The binder, a nanobody, covers a surface made mostly of two loops on a Streptomyces protein containing a family 20 carbohydrate-binding module. Each loop presents a tryptophan among polar and charged neighbours.

Target sequence: MAESSVVATFNVTAYTRWGQQVHVTGDRPELGSWNPDKAVPLSSAAYPTWSATVVLPANTPVEYKYVIKGDNAPVVWESGLNRSTVTPPTGTYITHENFRD

Starting nanobody: QVQLVESGGGLVQAGGSLRLSCAASGIIVRLNIMAWYRQDPGKQRALVARIYPGGDTKYDDSVKGRFTISRDNAKNTVHLQMNSLKPEDTAVYYCNAFSPRNSLEYWGQGTQVTVSS

Predicted complex (target, then binder):
Amino acid sequence: MAESSVVATFNVTAYTRWGQQVHVTGDRPELGSWNPDKAVPLSSAAYPTWSATVVLPANTPVEYKYVIKGDNAPVVWESGLNRSTVTPPTGTYITHENFRD
Amino acid sequence: QVQLVESGGGLVQAGGSLRLSCAASGIIVRLNIMAWYRQDPGKQRALVARIYPGGDTKYDDSVKGRFTISRDNAKNTVHLQMNSLKPEDTAVYYCNAFSPRNSLEYWGQGTQVTVSS
Repeated sequence: MAESSVVATFNVTAYTRWGQQVHVTGDRPELGSWNPDKAVPLSSAAYPTWSATVVLPANTPVEYKYVIKGDNAPVVWESGLNRSTVTPPTGTYITHENFRD
Repeated sequence: QVQLVESGGGLVQAGGSLRLSCAASGIIVRLNIMAWYRQDPGKQRALVARIYPGGDTKYDDSVKGRFTISRDNAKNTVHLQMNSLKPEDTAVYYCNAFSPRNSLEYWGQGTQVTVSS
């Protein structure tokens, strides 16, 4: 049976220095399979809210975490447990979160 | 309890090879970011090689083409194959694990590698 997909919008509030960019990574290939080099970059167009849209499979458990990347700096992983969700059967999935220092 | 136990270090002549092993318990190697770091006397630990849960690898430029990180998920071990060893590869090598699930980092006790000219 063909599975539909959903549009996931990741919104996170994060305060960064110039040259830093927020990304999201997670256990899905679409999120880079926990490799920060393959993480999805978020746009700072509405700073301090960082946002990106990712197409994910529907009805699917997803774990994810935000990271901050900068030039020649170690990746900064947000603290705490992985964020987790099960994507809805249809439509959209939207987050409104704060980066955990 | 998470435990990482390194083995395979020792003394080797320049141009030789060594294979380091890291036996993990309390974590699943396939689900964690696994790495080898090395530490020269008086310096901070530096990344040598990393393998991500999805299988991607990353190497320090000084070891590319000479070192290979791999894992055996069935035995829950991580390896570092070190070829064409140079005296500057002399260091204590540490197995490292980072769990994205809780942002916790784990270290082994280290194994000495000494490369003589």

Numbering is sequential along each chain rather than by an antibody scheme. The binder's CDR2 meets the target loop spanning S33 to K38, and CDR1 touches target W77. CDR3 reaches target W34, the loop from W77 to N82, and K65 on a strand.

All structures and binding outcomes here are computed, not measured. Each mutant is built on and compared with the reference, the best design so far.

## P100I

Binder P100, in CDR3, rests against target W34 and makes a backbone hydrogen bond to target K65. For P100I, the predicted binding verdict is strongly favorable, and this mutant becomes the reference. Isoleucine keeps the same partners, so contacts alone do not explain the gain; it may fill the space beside the tryptophan better.

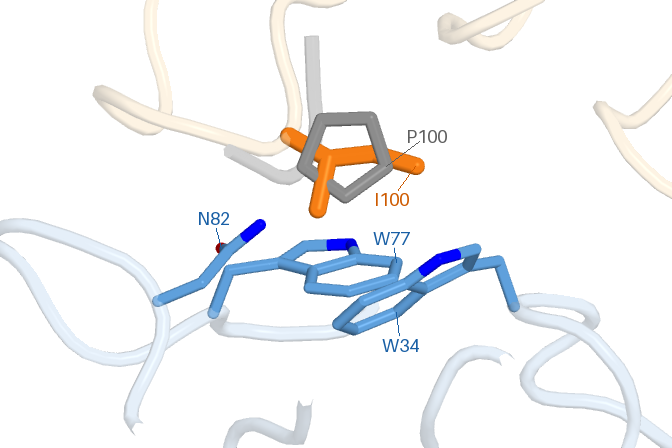
P100I, with the old side chain in gray, the new one in orange, and target W34, W77 and N82 in blue. In every panel, a dashed line is a polar contact in that particular model; the discussion ignores those that don't recur across predictions.

## I100V

I100V shortens the binder side chain lying against target W34. The binder bearing it is predicted to engage the target far less tightly than the reference does. Valine retains the contacts and even adds a backbone hydrogen bond to target N82, so the cause is unclear, though a smaller side chain may pack less snugly.

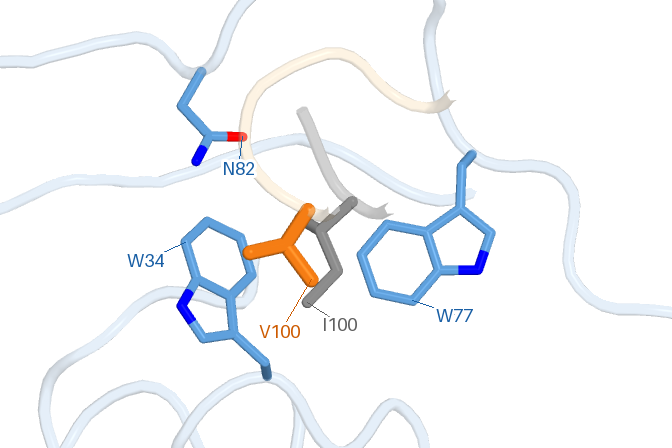
I100V beside target W34, W77 and N82.

## Y52I+D56E+I100D

Binder Y52 lies against target N35 and P36, D56 bonds with target N35 and K38, and I100 touches target W34. This variant should bind far less tightly than the reference. It has no reliably modelled pose. A charge beside tryptophan could be costly, but the three effects cannot be separated.

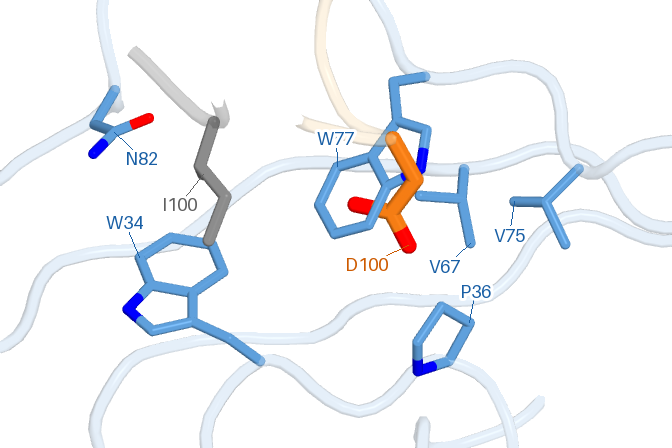
I100D laid onto the earlier pose, near target W34, P36, W77 and N82.

## F98S

Binder F98, in CDR3, leans on target W77. For F98S, the computed binding verdict is strongly unfavorable. No dependable placement emerges, plausibly because small, polar serine cannot replace an aromatic ring against tryptophan.

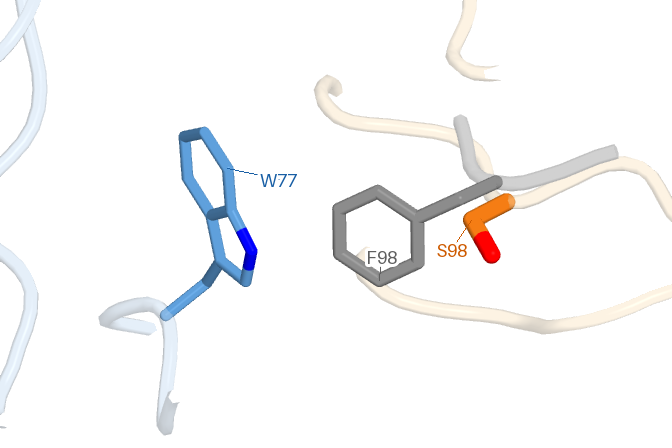
F98S beside target W77.

## F98L+R101K+S103R

In the reference, binder F98 touches target W77, R101 meets target K65 and L81, and S103 hydrogen-bonds to target K65 and the E78 backbone. The binder bearing these substitutions is expected to engage the target far less tightly. Its position is uncertain. Losing the aromatic ring or placing arginine near target K65 could each contribute.

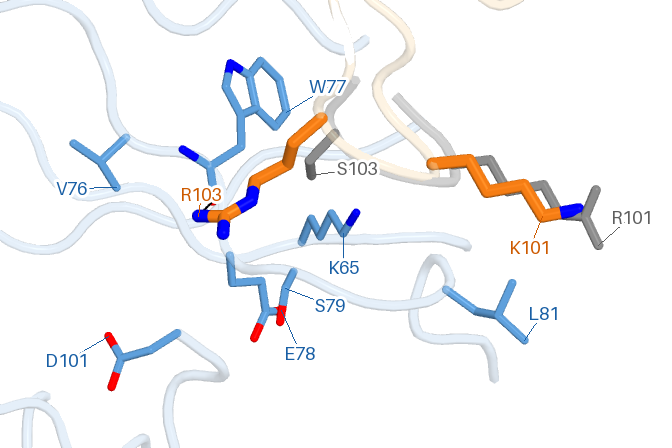
S103R and R101K among target K65, W77, E78, S79 and L81.

## R101H

Binder R101 lies against target L81 and makes a backbone hydrogen bond to target K65. The R101H variant should bind more tightly than the reference, and is carried forward with P100I. Histidine keeps these contacts and adds packing against target N82, suggesting that a compact polar ring suits this loop.

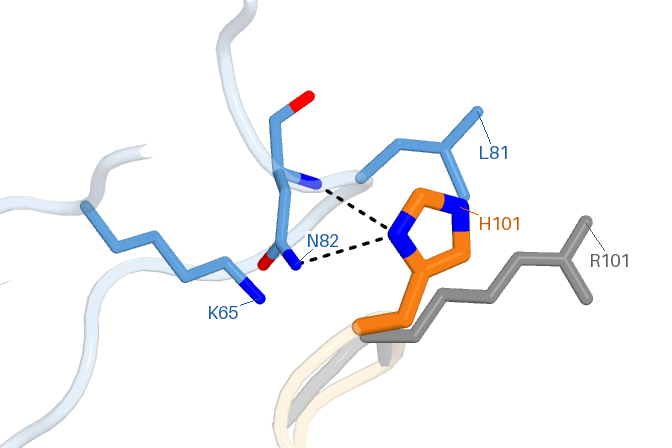
R101H beside target K65, L81 and N82.

## H101L

H101L replaces the binder residue now touching target K65, L81 and N82. The predicted binding verdict is strongly unfavorable. Leucine keeps only the L81 contact, so hydrophobicity alone seems insufficient here.

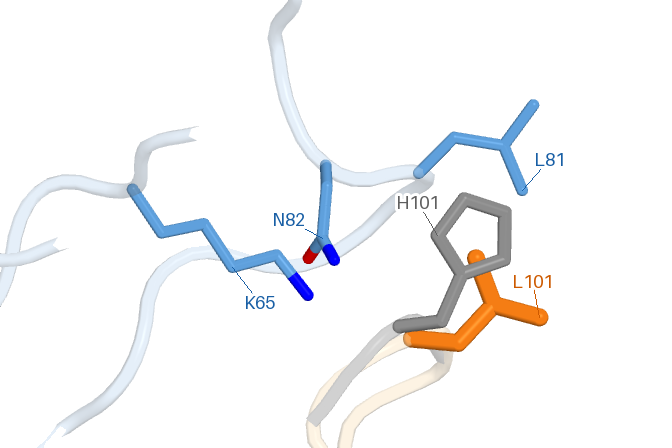
H101L with target K65, L81 and N82.

## I100Y

I100Y puts an aromatic ring where binder I100 meets target W34 and K65. The resulting binder is predicted to engage the target far less tightly than the reference does. It finds no convincing pose, perhaps because tyrosine is too bulky for a space that accommodates isoleucine.

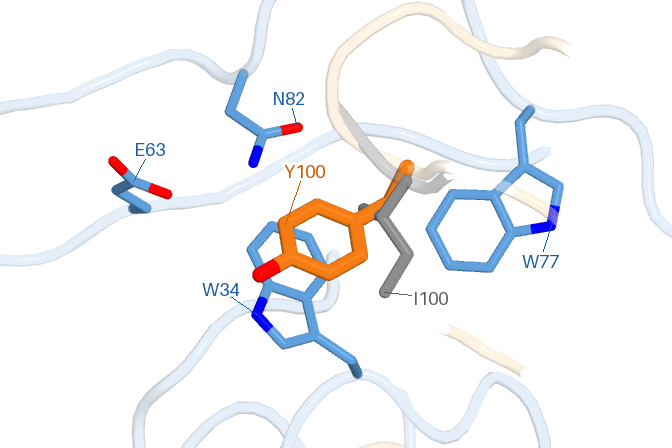
I100Y near target W34, E63, W77 and N82.

## Y52H+G54M+I100L

Binder Y52 covers target N35 and P36, G54 grazes target S33, and I100 sits against target W34. This variant should bind far less tightly than the reference. Its interface cannot be modelled with confidence, and the accompanying CDR2 changes prevent a judgement on leucine at position 100.

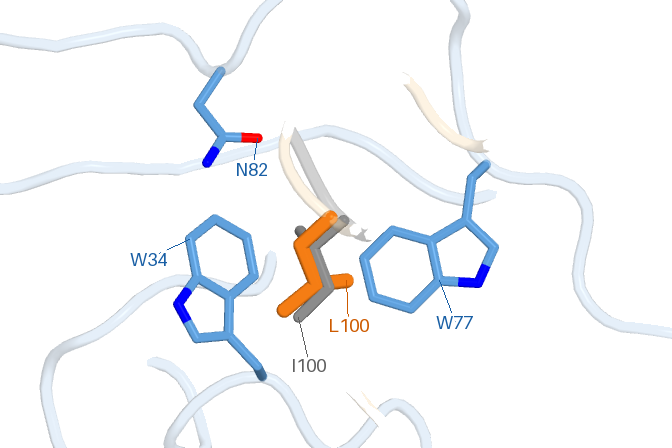
I100L laid onto the earlier pose, beside target W34, W77 and N82.

## P53Y

Binder P53, in CDR2, nestles against target W34. For P53Y, the computed binding verdict is strongly unfavorable. Tyrosine touches target D27 and S33 as well as W34, but binder H101 loses its packing against target N82. The larger ring may shift the binder, gaining local contacts at a cost elsewhere.

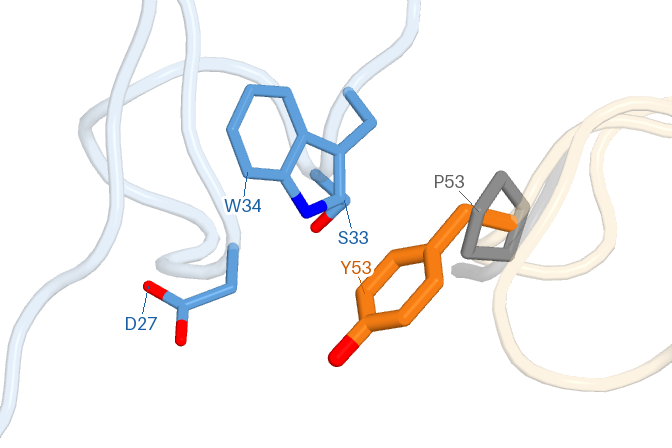
P53Y beside target D27, S33 and W34.

## P53L

P53L offers target W34 a leucine in place of the same proline. The binder bearing it is expected to engage the target far less tightly than the reference does. Leucine still touches W34, and binder D56 gains packing against target N35, while binder H101 loses its backbone hydrogen bond to target K65. Both substitutions at 53 suggest that proline's compact, rigid shape helps seat the binder.

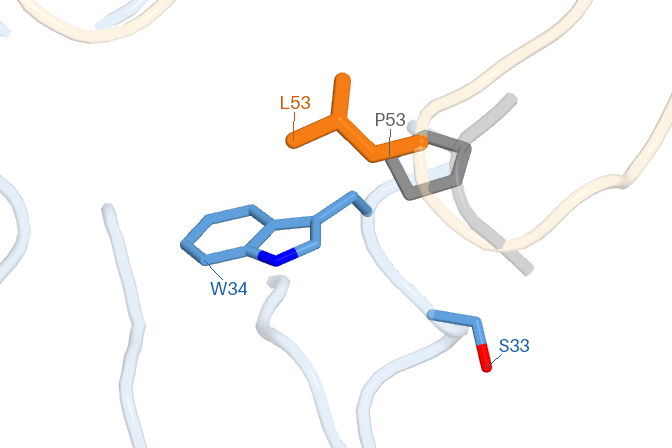
P53L beside target S33 and W34.

## Y52H+G54T+F98W

Binder Y52 contacts target N35 and P36, G54 skims target S33, and F98 meets target W77. This variant should bind far less tightly than the reference. No trustworthy arrangement is found; crowding at 54 or 98 is possible, but neither is isolated here.

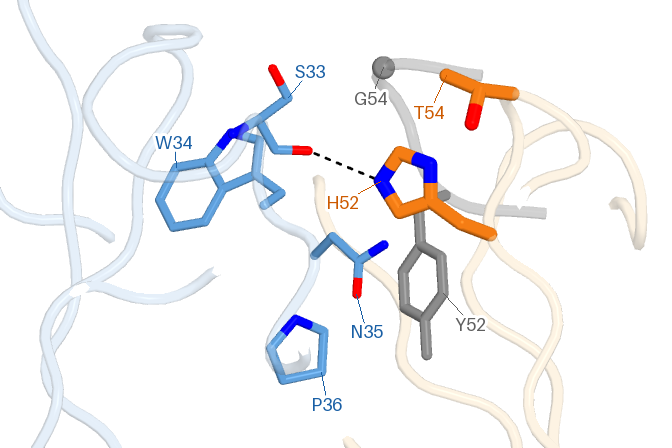
Y52H and G54T along target S33, W34, N35 and P36.

## D56S

Binder D56, in CDR2, hydrogen-bonds to target N35 and lies against target K38, forming a salt bridge. For D56S, the predicted binding verdict is unfavorable. Serine preserves the hydrogen bond but loses K38, which points to a useful role for the negative charge.

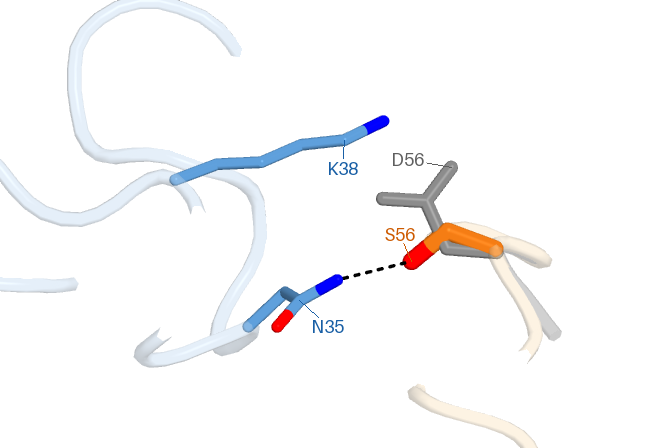
D56S beside target N35 and K38.

## D56S+H101R+N102D

Binder D56 pairs with target N35 and K38, H101 meets target K65, L81 and N82, and N102 brushes target K65 and G80. The binder bearing these substitutions is predicted to engage the target far less tightly than the reference does. S56 keeps only N35, R101 keeps only L81, and D102 makes no lasting contact. The drop exceeds that for D56S alone, implying an added cost in CDR3.

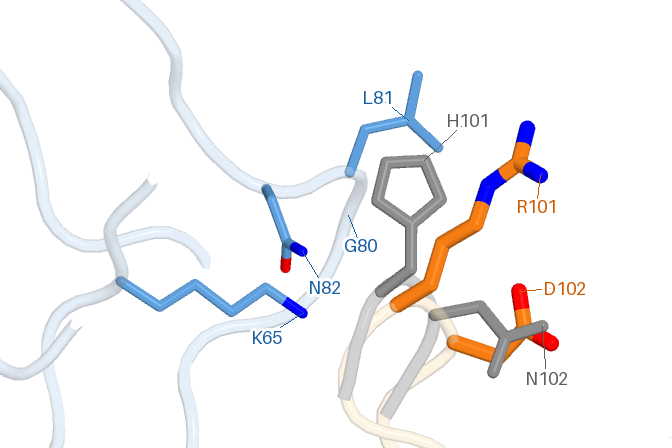
H101R and N102D near target K65, G80, L81 and N82.

## N32S+N102Y+S103Y

Binder N32, in CDR1, has no stable target partner, N102 hardly reaches target K65 and G80, and S103 hydrogen-bonds to target K65 and the E78 backbone. This variant should bind more tightly than the reference, and all three substitutions are carried forward.

Binder Y102 now rests on target L81, and Y103 spreads over target W77, E78 and S79, while S32 still lacks a steady contact. The broader packing may outweigh the loss of the serine's hydrogen bonds and of binder H101's backbone bond to K65, although no single substitution can take the credit.

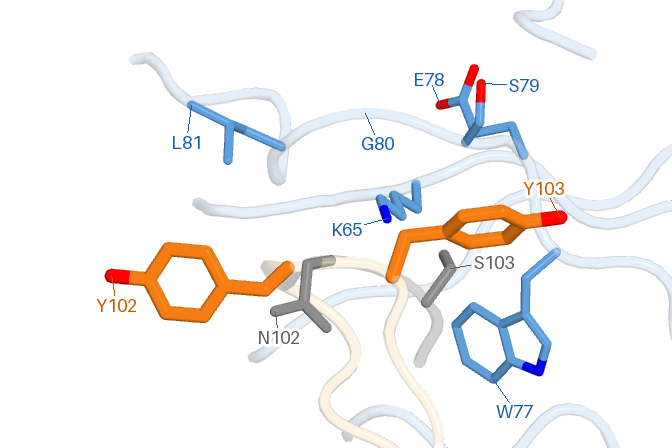
S103Y and N102Y with target K65, W77, E78, S79 and L81.

## G54L+D56E+Y102I

Binder G54 sits at the edge of target S33, D56 engages target N35 and K38, and Y102 covers target L81. For this combination, the computed binding verdict is strongly unfavorable. With the pose unresolved, the cause could lie in longer CDR2 side chains, the lost tyrosine ring, or both.

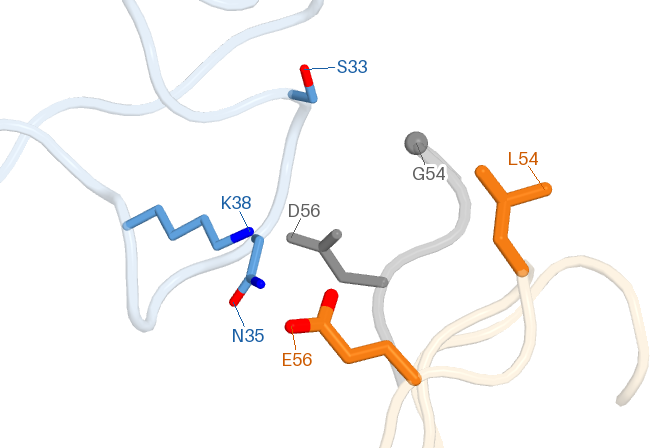
D56E and G54L near target S33, N35 and K38.

## I33T+D56W+Y102V

Binder I33, in CDR1, touches target W77, D56 bonds with target N35 and K38, and Y102 touches target L81. The binder bearing these substitutions is expected to engage the target far less tightly than the reference does. It has no clear placement. Shrinking two packing residues and removing a charge could all contribute.

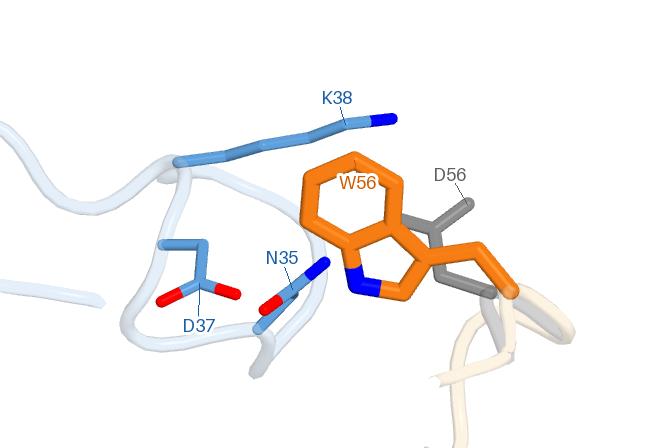
D56W laid onto the earlier pose, beside target N35, D37 and K38.

## G54V

G54V adds a branched side chain where binder G54 only grazes target S33. The variant should bind far less tightly than the reference. No reliable pose results, perhaps because valine crowds the target loop or strains a backbone shape that glycine allows.

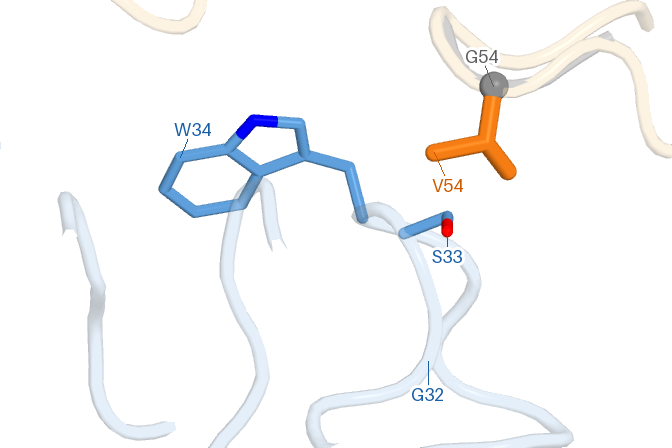
G54V laid onto the earlier pose, near target G32, S33 and W34.

## G54S

G54S gives the same binder glycine, next to target S33, a small polar side chain. The predicted binding verdict is unfavorable, though less so than for valine. Serine packs against S33, yet the position seems best served by glycine's small size or flexibility.

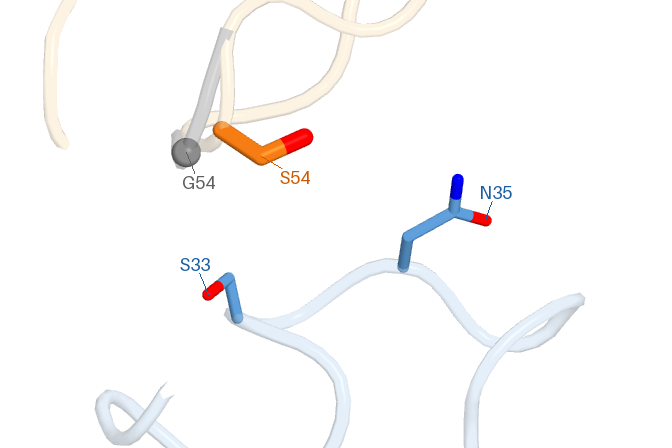
G54S beside target S33 and N35.

## What this target wants

The best design carries N32S+P100I+R101H+N102Y+S103Y. Its interface is confidently modelled, and it is predicted to bind far more tightly than the starting nanobody.

Final sequence: QVQLVESGGGLVQAGGSLRLSCAASGIIVRLSIMAWYRQDPGKQRALVARIYPGGDTKYDDSVKGRFTISRDNAKNTVHLQMNSLKPEDTAVYYCNAFSIHYYLEYWGQGTQVTVSS

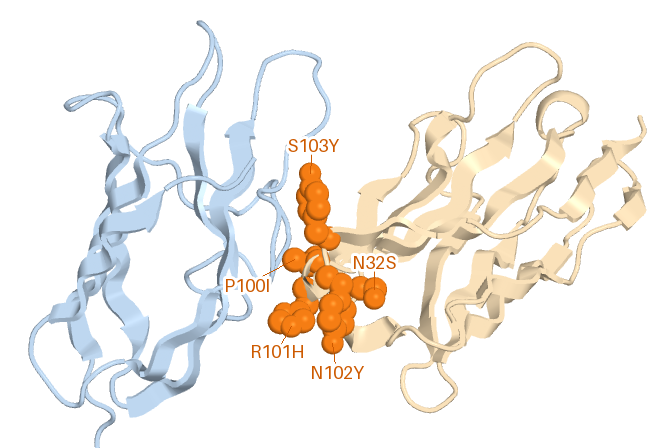
The final complex, with the target in pale blue, the binder in pale orange, and side chains that differ from the start as orange spheres.

The predictions favor closely fitted nonpolar side chains on the target's tryptophans: binder P53 on W34, I33 and F98 on W77, and I100 touching both in the final design. Along the target loop from W77 to N82 they favor rings, with binder H101 packing against L81 and N82 and hydrogen-bonding to the N82 backbone. Binder Y102 and Y103 extend that coverage, though their support comes only as a set with N32S.

In CDR2, the favored design keeps Y52 against target N35 and P36, and pairs opposite charges: binder D56 with target K38, and binder K58 with target D37. The predictions argue against adding a side chain at 54, enlarging P53, putting serine at 56 or 98, using leucine at 101, or exchanging I100 for valine or tyrosine. Across these positions, they appear to reward a side chain's fit more than the extra contacts it makes.